# Reshaping a minibinder's interface with RuvC

The target is the crossover junction endodeoxyribonuclease RuvC from Gloeobacter violaceus.

Target sequence: MCGMRILGLDPGVAILGYGVLDFFDSAPPVVCDYGIVQTSAKTAFEARLAAIYEDINSLFSAHKPDLVAIEKLFFYKMGNTISVAQARGVVLLCAAQHGVPYVEFSPPQVKLALTGDGRADKRAIQEAVQRELGLITMPKPDDAADALAIALTGWFHHLPPAAREAVPAYSVG

Starting binder: MSLVEIVPDARAMNEGQKRARLVIVRAQLKPQTAEVGRAASALERAETDPRSSREDVERATARYMRSIVAYKRLWLAENVLLQ

A model of the two together, with the target as the first chain:
Amino acid sequence: MCGMRILGLDPGVAILGYGVLDFFDSAPPVVCDYGIVQTSAKTAFEARLAAIYEDINSLFSAHKPDLVAIEKLFFYKMGNTISVAQARGVVLLCAAQHGVPYVEFSPPQVKLALTGDGRADKRAIQEAVQRELGLITMPKPDDAADALAIALTGWFHHLPPAAREAVPAYSVG
Amino acid sequence: MSLVEIVPDARAMNEGQKRARLVIVRAQLKPQTAEVGRAASALERAETDPRSSREDVERATARYMRSIVAYKRLWLAENVLLQ
């Protein structure tokens, strides 16, 4: 059965969430892997970025995803936003090296896709993820569950070729 | 309607139930395809019109996202029912 493998990513320096899902046109999705990448604030920042790169590169090598779905940078403040942008840059560099395209979604877009409400709370998102993937228990930790939500959003946003022809073309930004 | 809800329902259906459900899904796909087109056009207008507020763009984006997700769920349901 041919499927579409999506790697969902919730970028961060201290904690980066990932989820790998196989999707099918006429069968339920399969959870391939999910978890987190962690680095310590006691480690030099550039060494933290190098550790993130090595772990993400291993995910691409092991899973060979067809598409990356990644959370859009959404904050106006400079603090943690800068370090998150740096981690995102490392991840997108890795995707480019593996020849894997990406799509990005804001937090409200993920919430809207999974629940119909762009302001849904975290529990509603986790319940939707559990329901969509047929999981007996809530996926943990929270950052991994968020990455699975992002991967699901990538799937529900993905149009079959015929539907894309019926819709005016837009650049994916 | 979740992917899990779609799959368990289809497994419990006989051929007559699948055909009846397929008629309903196909009747919904047509207007939903039109709504994707309308939502895409509305988003294009909001993004290109310099008079559009940020709220106008956000509203059009939400409508488009909602329309795509609704279409995709119906498309998947059709695929499952055709097996």
């Amino acid at each position: 059965m041919c499927g579409m493998r999506i790697l969902g990513l919730d970028p961060g320096v201290a904690i980066l969430g990932y989820g790998v899902l196989d999707f099918f046109d006429s069968a339920p999705p399969v959870v391939c892997d999910y978890g987190i990448v962690q680095t310590s604030a006691k480690t030099a920042f550039e060494a933290r970025l190098a550790a993130i790169y090595e772990d993400i590169n291993s995910l691409f090598s092991a899973h060979k995803p067809d598409l990356v779905a990644i959370e859009k940078l959404f904050f106006y403040k400079m603090g943690n936003t800068i370090s998150v942008a740096q981690a995102r840059g490392v991840v997108l560099l890795c995707a480019a090296q593996h020849g894997v395209p990406y799509v990005e979604f804001s937090p409200p877009q993920v919430k809207l896709a999974l629940t119909g409400d762009g302001r849904a709370d975290k529990r509603a998102i986790q319940e939707a993820v559990q329901r969509e993937l047929g999981l007996i228990t809530m996926p943990k930790p929270d950052d991994a569950a968020d990455a699975l939500a992002i991967a699901l959003t990538g799937w529900f946003h993905h149009l079959p070729p015929a539907a894309r022809e019926a819709v005016p073309a837009y650049s994916v930004g | 309607m979740s992917l899990v809800e779609i799959v368990p329902d289809a497994r419990a259906m006989n051929e007559g139930q699948k055909r009846a459900r397929l008629v309903i899904v196909r009747a919904q796909l047509k207007p939903q395809t039109a709504e994707v087109g309308r939502a895409a056009s509305a988003l294009e207008r909001a993004e290109t019109d310099p008079r559009s507020s940020r709220e106008d763009v956000e509203r059009a984006t939400a409508r488009y996202m909602r329309s795509i997700v609704a279409y995709k769920r119906l498309w998947l349901a059709e695929n499952v029912l055709l097996q």

All structures and outcomes here are computer predictions, reflecting how a model rates the interface rather than any measurement.

## The face of binder helix 3

The first step, T61D, scores above the starting design and becomes the running best. Binder Thr61, on helix 3, only grazes target Gln109, whereas Asp61 forms a hydrogen bond with it. A carboxylate is a good acceptor for a glutamine amide, so this new bond is a plausible source of the gain.

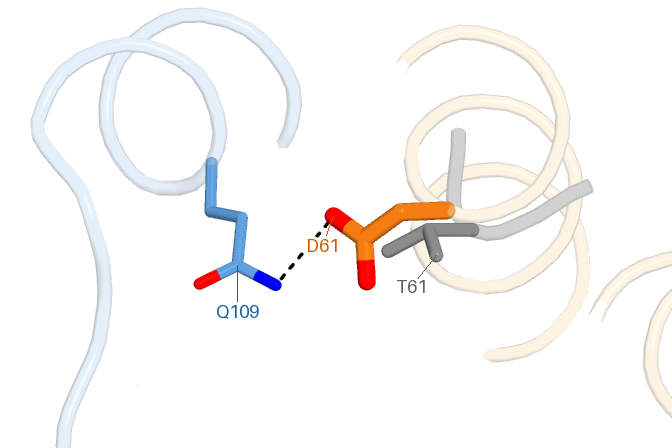
T61D beside target Gln109, with the old side chain in gray, the new one in orange and the target in blue. These views use one predicted model apiece and draw its polar contacts as dashes; a bond that most other predictions lack is treated as absent in the text.

Next come E5D, E44L, I68L and V80S, which together score above the running best and are all kept. Binder Leu68 lies against target His157 and Leu159 as isoleucine did, but drops Tyr170. Binder Ser80 eases off target Ser26, and positions 5 and 44 have no steady partner. Meanwhile the binder's N-terminus engages: Ser2 and Val4 hydrogen-bond to the backbone of target Arg131 and Glu132 respectively, and Leu3 meets target Pro29. Those contacts may help, but no single swap can take the credit.

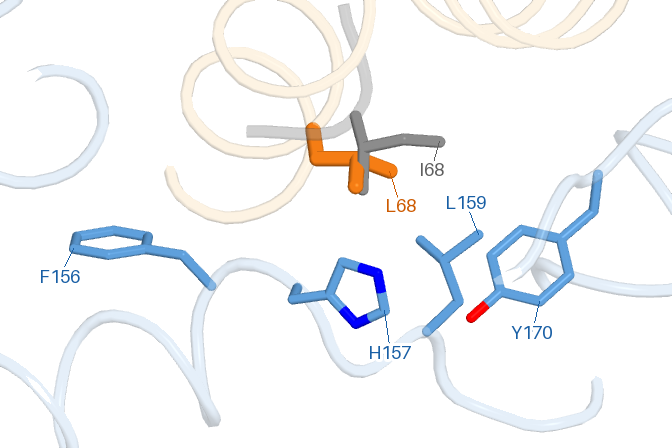
I68L with target Phe156, His157, Leu159 and Tyr170.

S41A scores level with the running best and is not kept. On binder helix 2, Ala41 rests against target Tyr170 where serine had no lasting contact, and binder Leu44 reaches target Ser171. This extra packing on the target's C-terminal tail appears to be worth little.

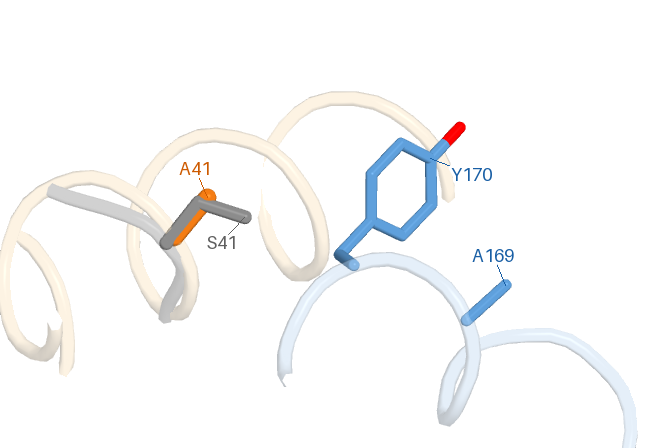
S41A near target Ala169 and Tyr170.

## The binder's N-terminus and the patch around its Met65

With L3V, G37I, S41M and L76R, the design scores far below the running best. Binder Leu3 had nestled against target Pro29, Trp155 and Phe156, with a backbone hydrogen bond to Glu132; the shorter valine holds none of this, and the bonds from binder Ser2 and Val4 go too. Binder position 76 trades packing on target Asp25 for a salt bridge with Glu132, perhaps competing with the N-terminus for that residue. Binder Ile37 gains target Ala166 and Val167, while Met41 brushes target Pro168. The loosened N-terminus is a reasonable suspect, though the swaps cannot be separated.

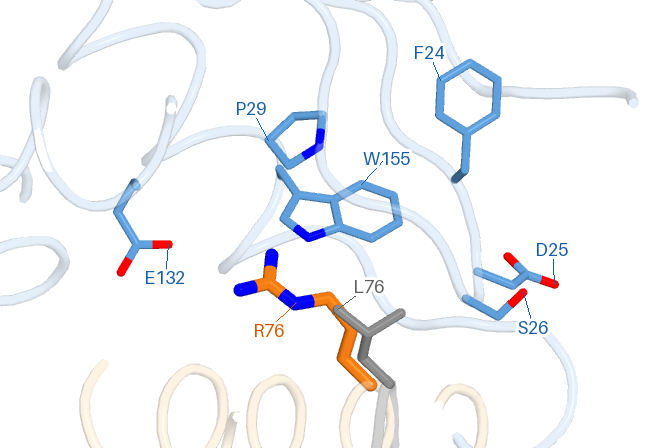
L76R with target Asp25, Glu132, Trp155 and nearby residues.

The set L3F, V7F, R11H and M65W also lands far below the running best. The binder shifts its pose, and its Phe3 sits on target Thr115 and Gly116, away from the site leucine filled. Binder His11 lacks arginine's hydrogen bond to the target Ser26 backbone, while Phe7 keeps valine's partners. Binder Trp65 touches more than methionine did, losing target Ala113 but adding Gln109, Thr153 and His157. The added aromatic bulk may fit only at the price of moving the whole binder.

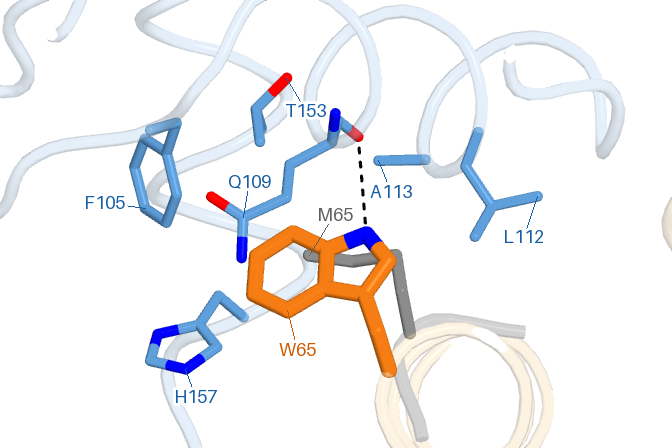
M65W among target Phe105, Gln109, Leu112, Ala113, Thr153 and His157.

R26Q, L44E and L68I leave the score about where it was, so the running best stands. Binder positions 26 and 44 have no steady contact, and Ile68 keeps target His157 while exchanging Leu159 for Tyr170. The pose shifts here too, and binder Ser2 lets go of target Arg131 and Glu132, which suggests that neither movement nor the loss of Ser2's contacts need be costly.

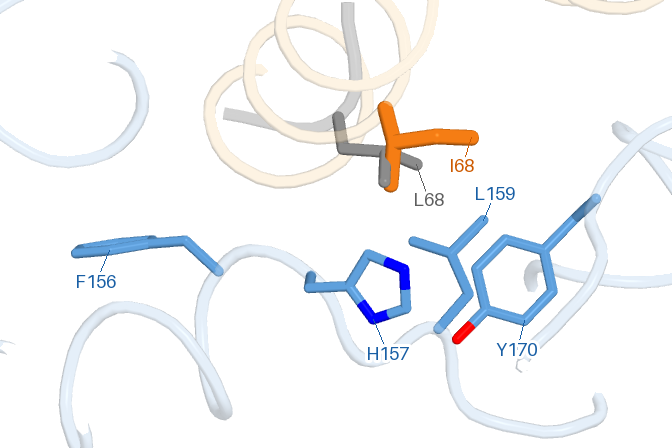
L68I with target Phe156, His157, Leu159 and Tyr170.

Combining V7I, R11Q, M65L and W75Y puts the design below the running best. Binder Ile7 keeps valine's hold on target Ser26, Ala27 and Pro28, but Gln11 loses the bond to that loop's backbone. Branched Leu65 gives up target Phe105 for Gln109. Binder Tyr75 gains a hydrogen bond to target Asp25 but lacks the larger indole's contact with target Trp155. Losing either aromatic partner, or the Arg11 bond, could account for the drop.

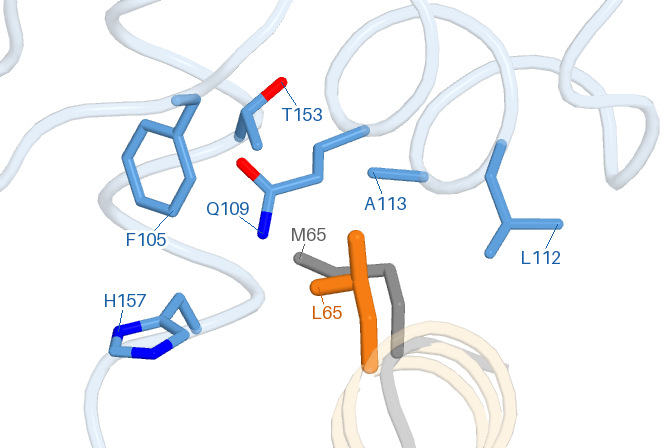
M65L among target Phe105, Gln109, Leu112, Ala113, Thr153 and His157.

## The interface rim and binder Lys72

P8R, S41A and R51G together score above the running best, and all are carried forward. Binder Pro8 had leaned on target Pro28, and none of the new residues touches the target steadily, so the contacts do not explain the gain. Replacing a proline could relax helix 1, and glycine could ease a loop, but both ideas are conjecture. S41A made no difference when tried alone.

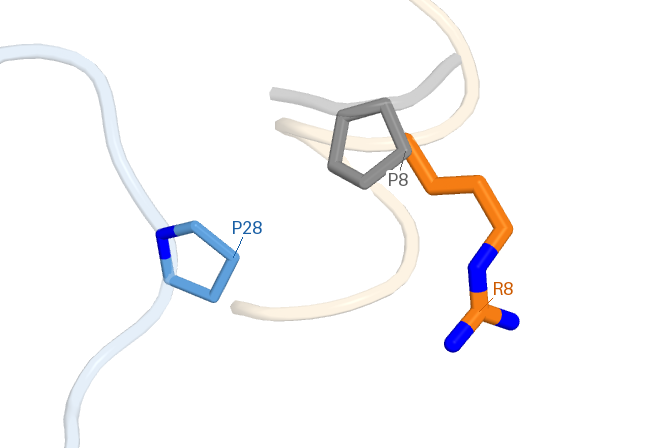
P8R beside target Pro28.

The next step, E47Q, ties with the running best and is set aside. Neither glutamate nor glutamine at this helix 2 position holds on to the target, so its charge seems unimportant.

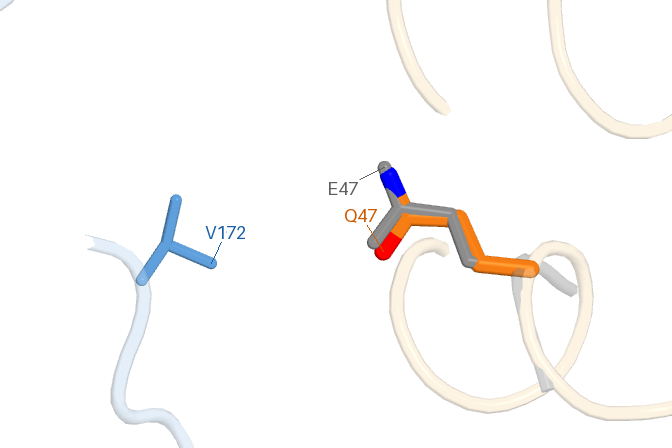
E47Q with target Val172.

On its own, K72L scores below the running best. Binder Lys72 does two jobs: it lies along target Trp155, Phe156 and Pro160, and it hydrogen-bonds to the backbone of Trp155 and His158, where a target helix ends. Leucine preserves the packing but cannot make the bonds. Exposed carbonyls at a helix's C-terminal end suit a positively charged donor, so losing the amine is the likely cost.

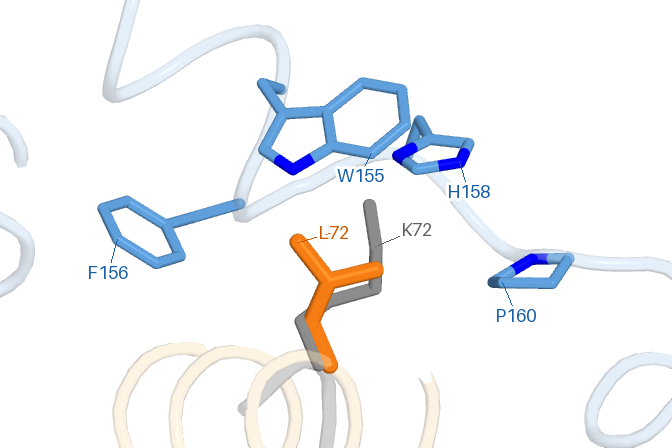
K72L against target Trp155, Phe156, His158 and Pro160.

D5E, Q17E and L68I score on a par with the running best and are not adopted. Binder positions 5 and 17 remain without steady partners, and Ile68 covers target His157 and Leu159 just as leucine does. Binder Met65 moves from target Phe105, Leu112 and Ala113 to Gln109 with no evident penalty, so its exact seating appears to have some latitude.

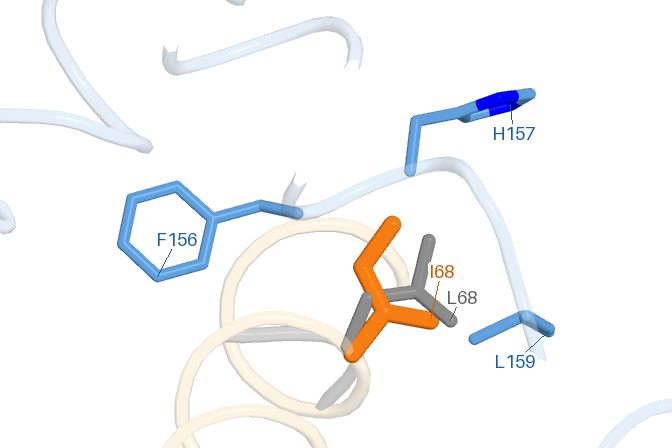
L68I beside target Phe156, His157 and Leu159.

The score again holds steady with D5E, R26Q, E47Q and S53T, and the running best is unchanged. None of these binder positions has a lasting target contact before or after. Binder Gln83 loses its hydrogen bond to target Ser26, which suggests that this terminal bond is dispensable.

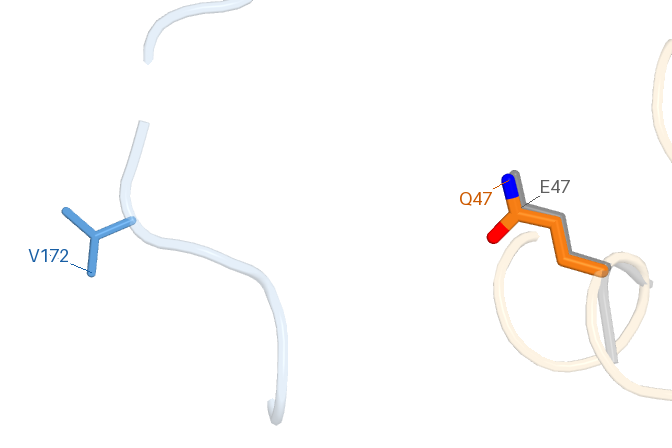
E47Q shown with target Val172.

## The end of binder helix 3 and the flank of helix 2

P31A, V36M, R63K and N79H come out about even with the running best and are left behind. The longer binder Met36 reaches target Leu159 and Val167, where valine only skimmed the latter. Binder His79 still touches target Asp25 but loses asparagine's bond to its backbone and the contact with Ser26. Binder positions 31 and 63 stay uninvolved. Gain and loss may cancel, or both may simply be small.

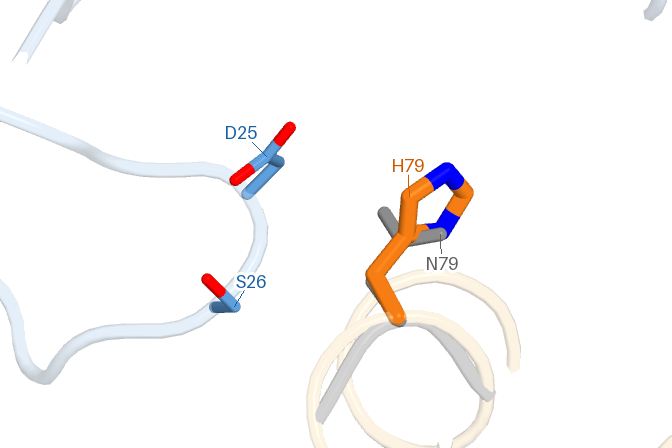
N79H beside target Asp25 and Ser26.

Restoring a starting residue with S80V makes no real difference to the score, so serine stays. Binder Val80 regains packing on target Ser26, which serine hardly reaches. This argues against position 80 having driven the gain in the second step.

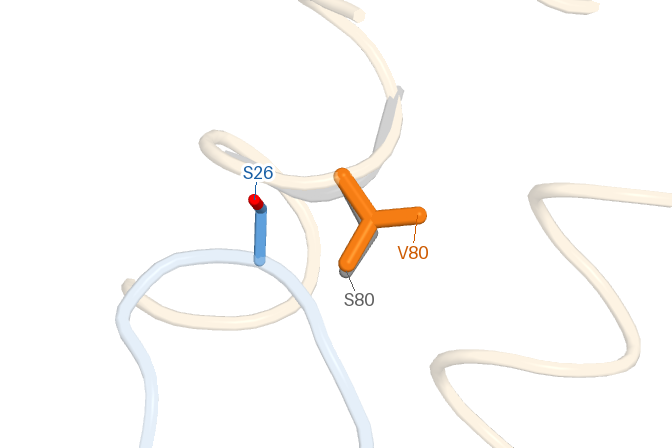
S80V next to target Ser26.

G51R, L68I and S80V, all reversions, match the running best without replacing it. Binder Arg51 finds no steady partner, Ile68 retains target His157 and Leu159, and Val80 again meets target Ser26. Position 68 seems content with either aliphatic isomer, and Gly51 now looks a weaker explanation for the earlier gain it was part of.

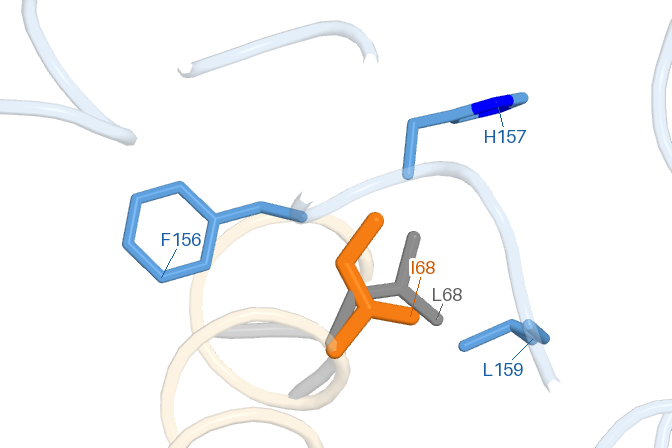
L68I with target Phe156, His157 and Leu159.

K72S, R73I, W75N and L76N send the score far below the running best. The binder can no longer be placed with confidence, so its new contacts cannot be interpreted. The old ones show what is at stake: Lys72's bonds to the target backbone, Arg73's salt bridge with target Glu132, and the packing of Trp75 and Leu76 on target Trp155. This stretch of helix 3 probably acts as an anchor, though the step cannot divide the loss among its residues.

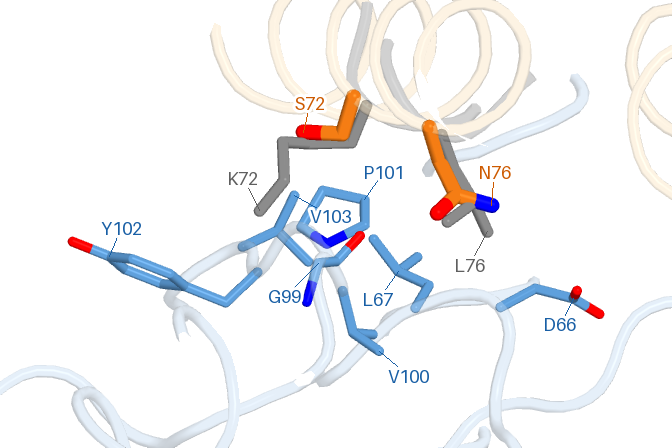
K72S and L76N, with the old binder laid onto the new pose, near target Asp66, Leu67 and Gly99 through Val103.

With E15R, A42E, R73K and Q83E, the design scores much like the running best, which stays in place. Binder Lys73 reproduces arginine's salt bridge to target Glu132 and its packing on Phe156, suggesting that a positive charge on a long stem is enough. Binder Glu83 hydrogen-bonds to target Ser26 as glutamine did, and positions 15 and 42 have no steady contact.

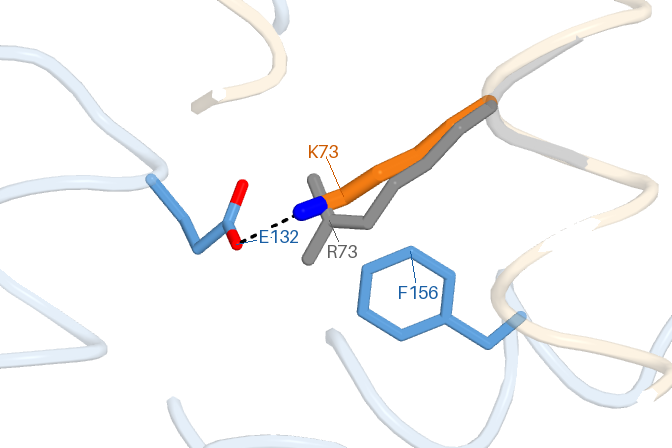
R73K with target Glu132 and Phe156.

G37R scores neither clearly above nor below the running best and is not retained. Binder Gly37 scarcely meets target Ala166, whereas arginine donates a hydrogen bond to its backbone. A bond at the rim competes with water and restrains a flexible side chain, which may leave little net benefit.

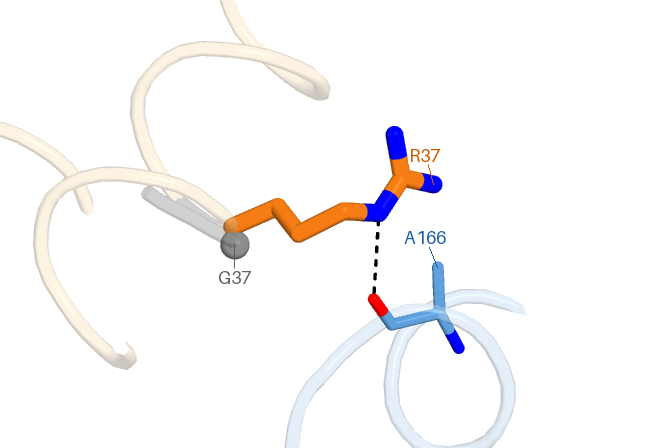
G37R beside target Ala166.

## The interface as a whole

The best design is the one from the eighth step, carrying E5D, P8R, S41A, E44L, R51G, T61D, I68L and V80S. It scores far above the start, and its interface is predicted with confidence.

Final binder: MSLVDIVRDARAMNEGQKRARLVIVRAQLKPQTAEVGRAAAALLRAETDPGSSREDVERADARYMRSLVAYKRLWLAENSLLQ

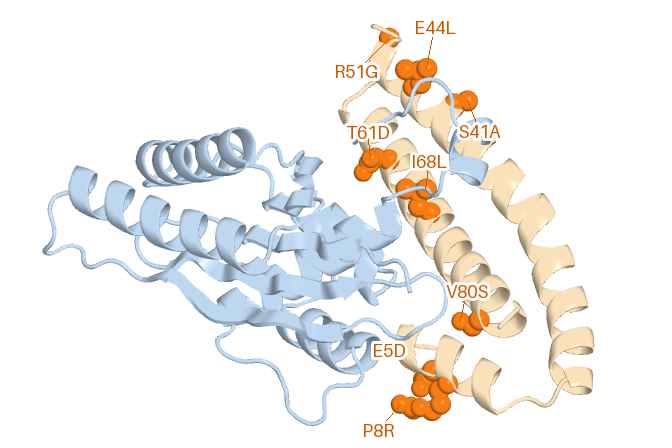
The whole final complex, with the target in pale blue, the binder in pale orange and side chains that differ from the start as orange spheres.

The predictions favor a binder that lays helix 3 across target Trp155, Phe156 and the following loop. At binder position 72 they prefer lysine, which both packs and bonds to the backbone, over leucine. At 61 they prefer aspartate, facing target Gln109, over threonine. Single swaps support both preferences. Binder position 73 accepts arginine or lysine opposite target Glu132, and 68 accepts leucine or isoleucine against target His157 and Leu159.

On the weaker evidence of grouped swaps, the predictions also favor keeping binder Leu3, Trp75 and Leu76 as hydrophobic partners for target Trp155, a flexible Met65 near target Phe105 and Leu112, and Arg11 as a donor to the target Ser26 backbone. Extra contacts from helix 2 to the target's tail add little to predicted binding, and most changes away from the interface are tolerated. What to avoid, by these predictions, is removing the Lys72 amine, combining swaps that pull Leu3 from its site, or replacing the long charged and hydrophobic side chains at 72, 73, 75 and 76 all at once.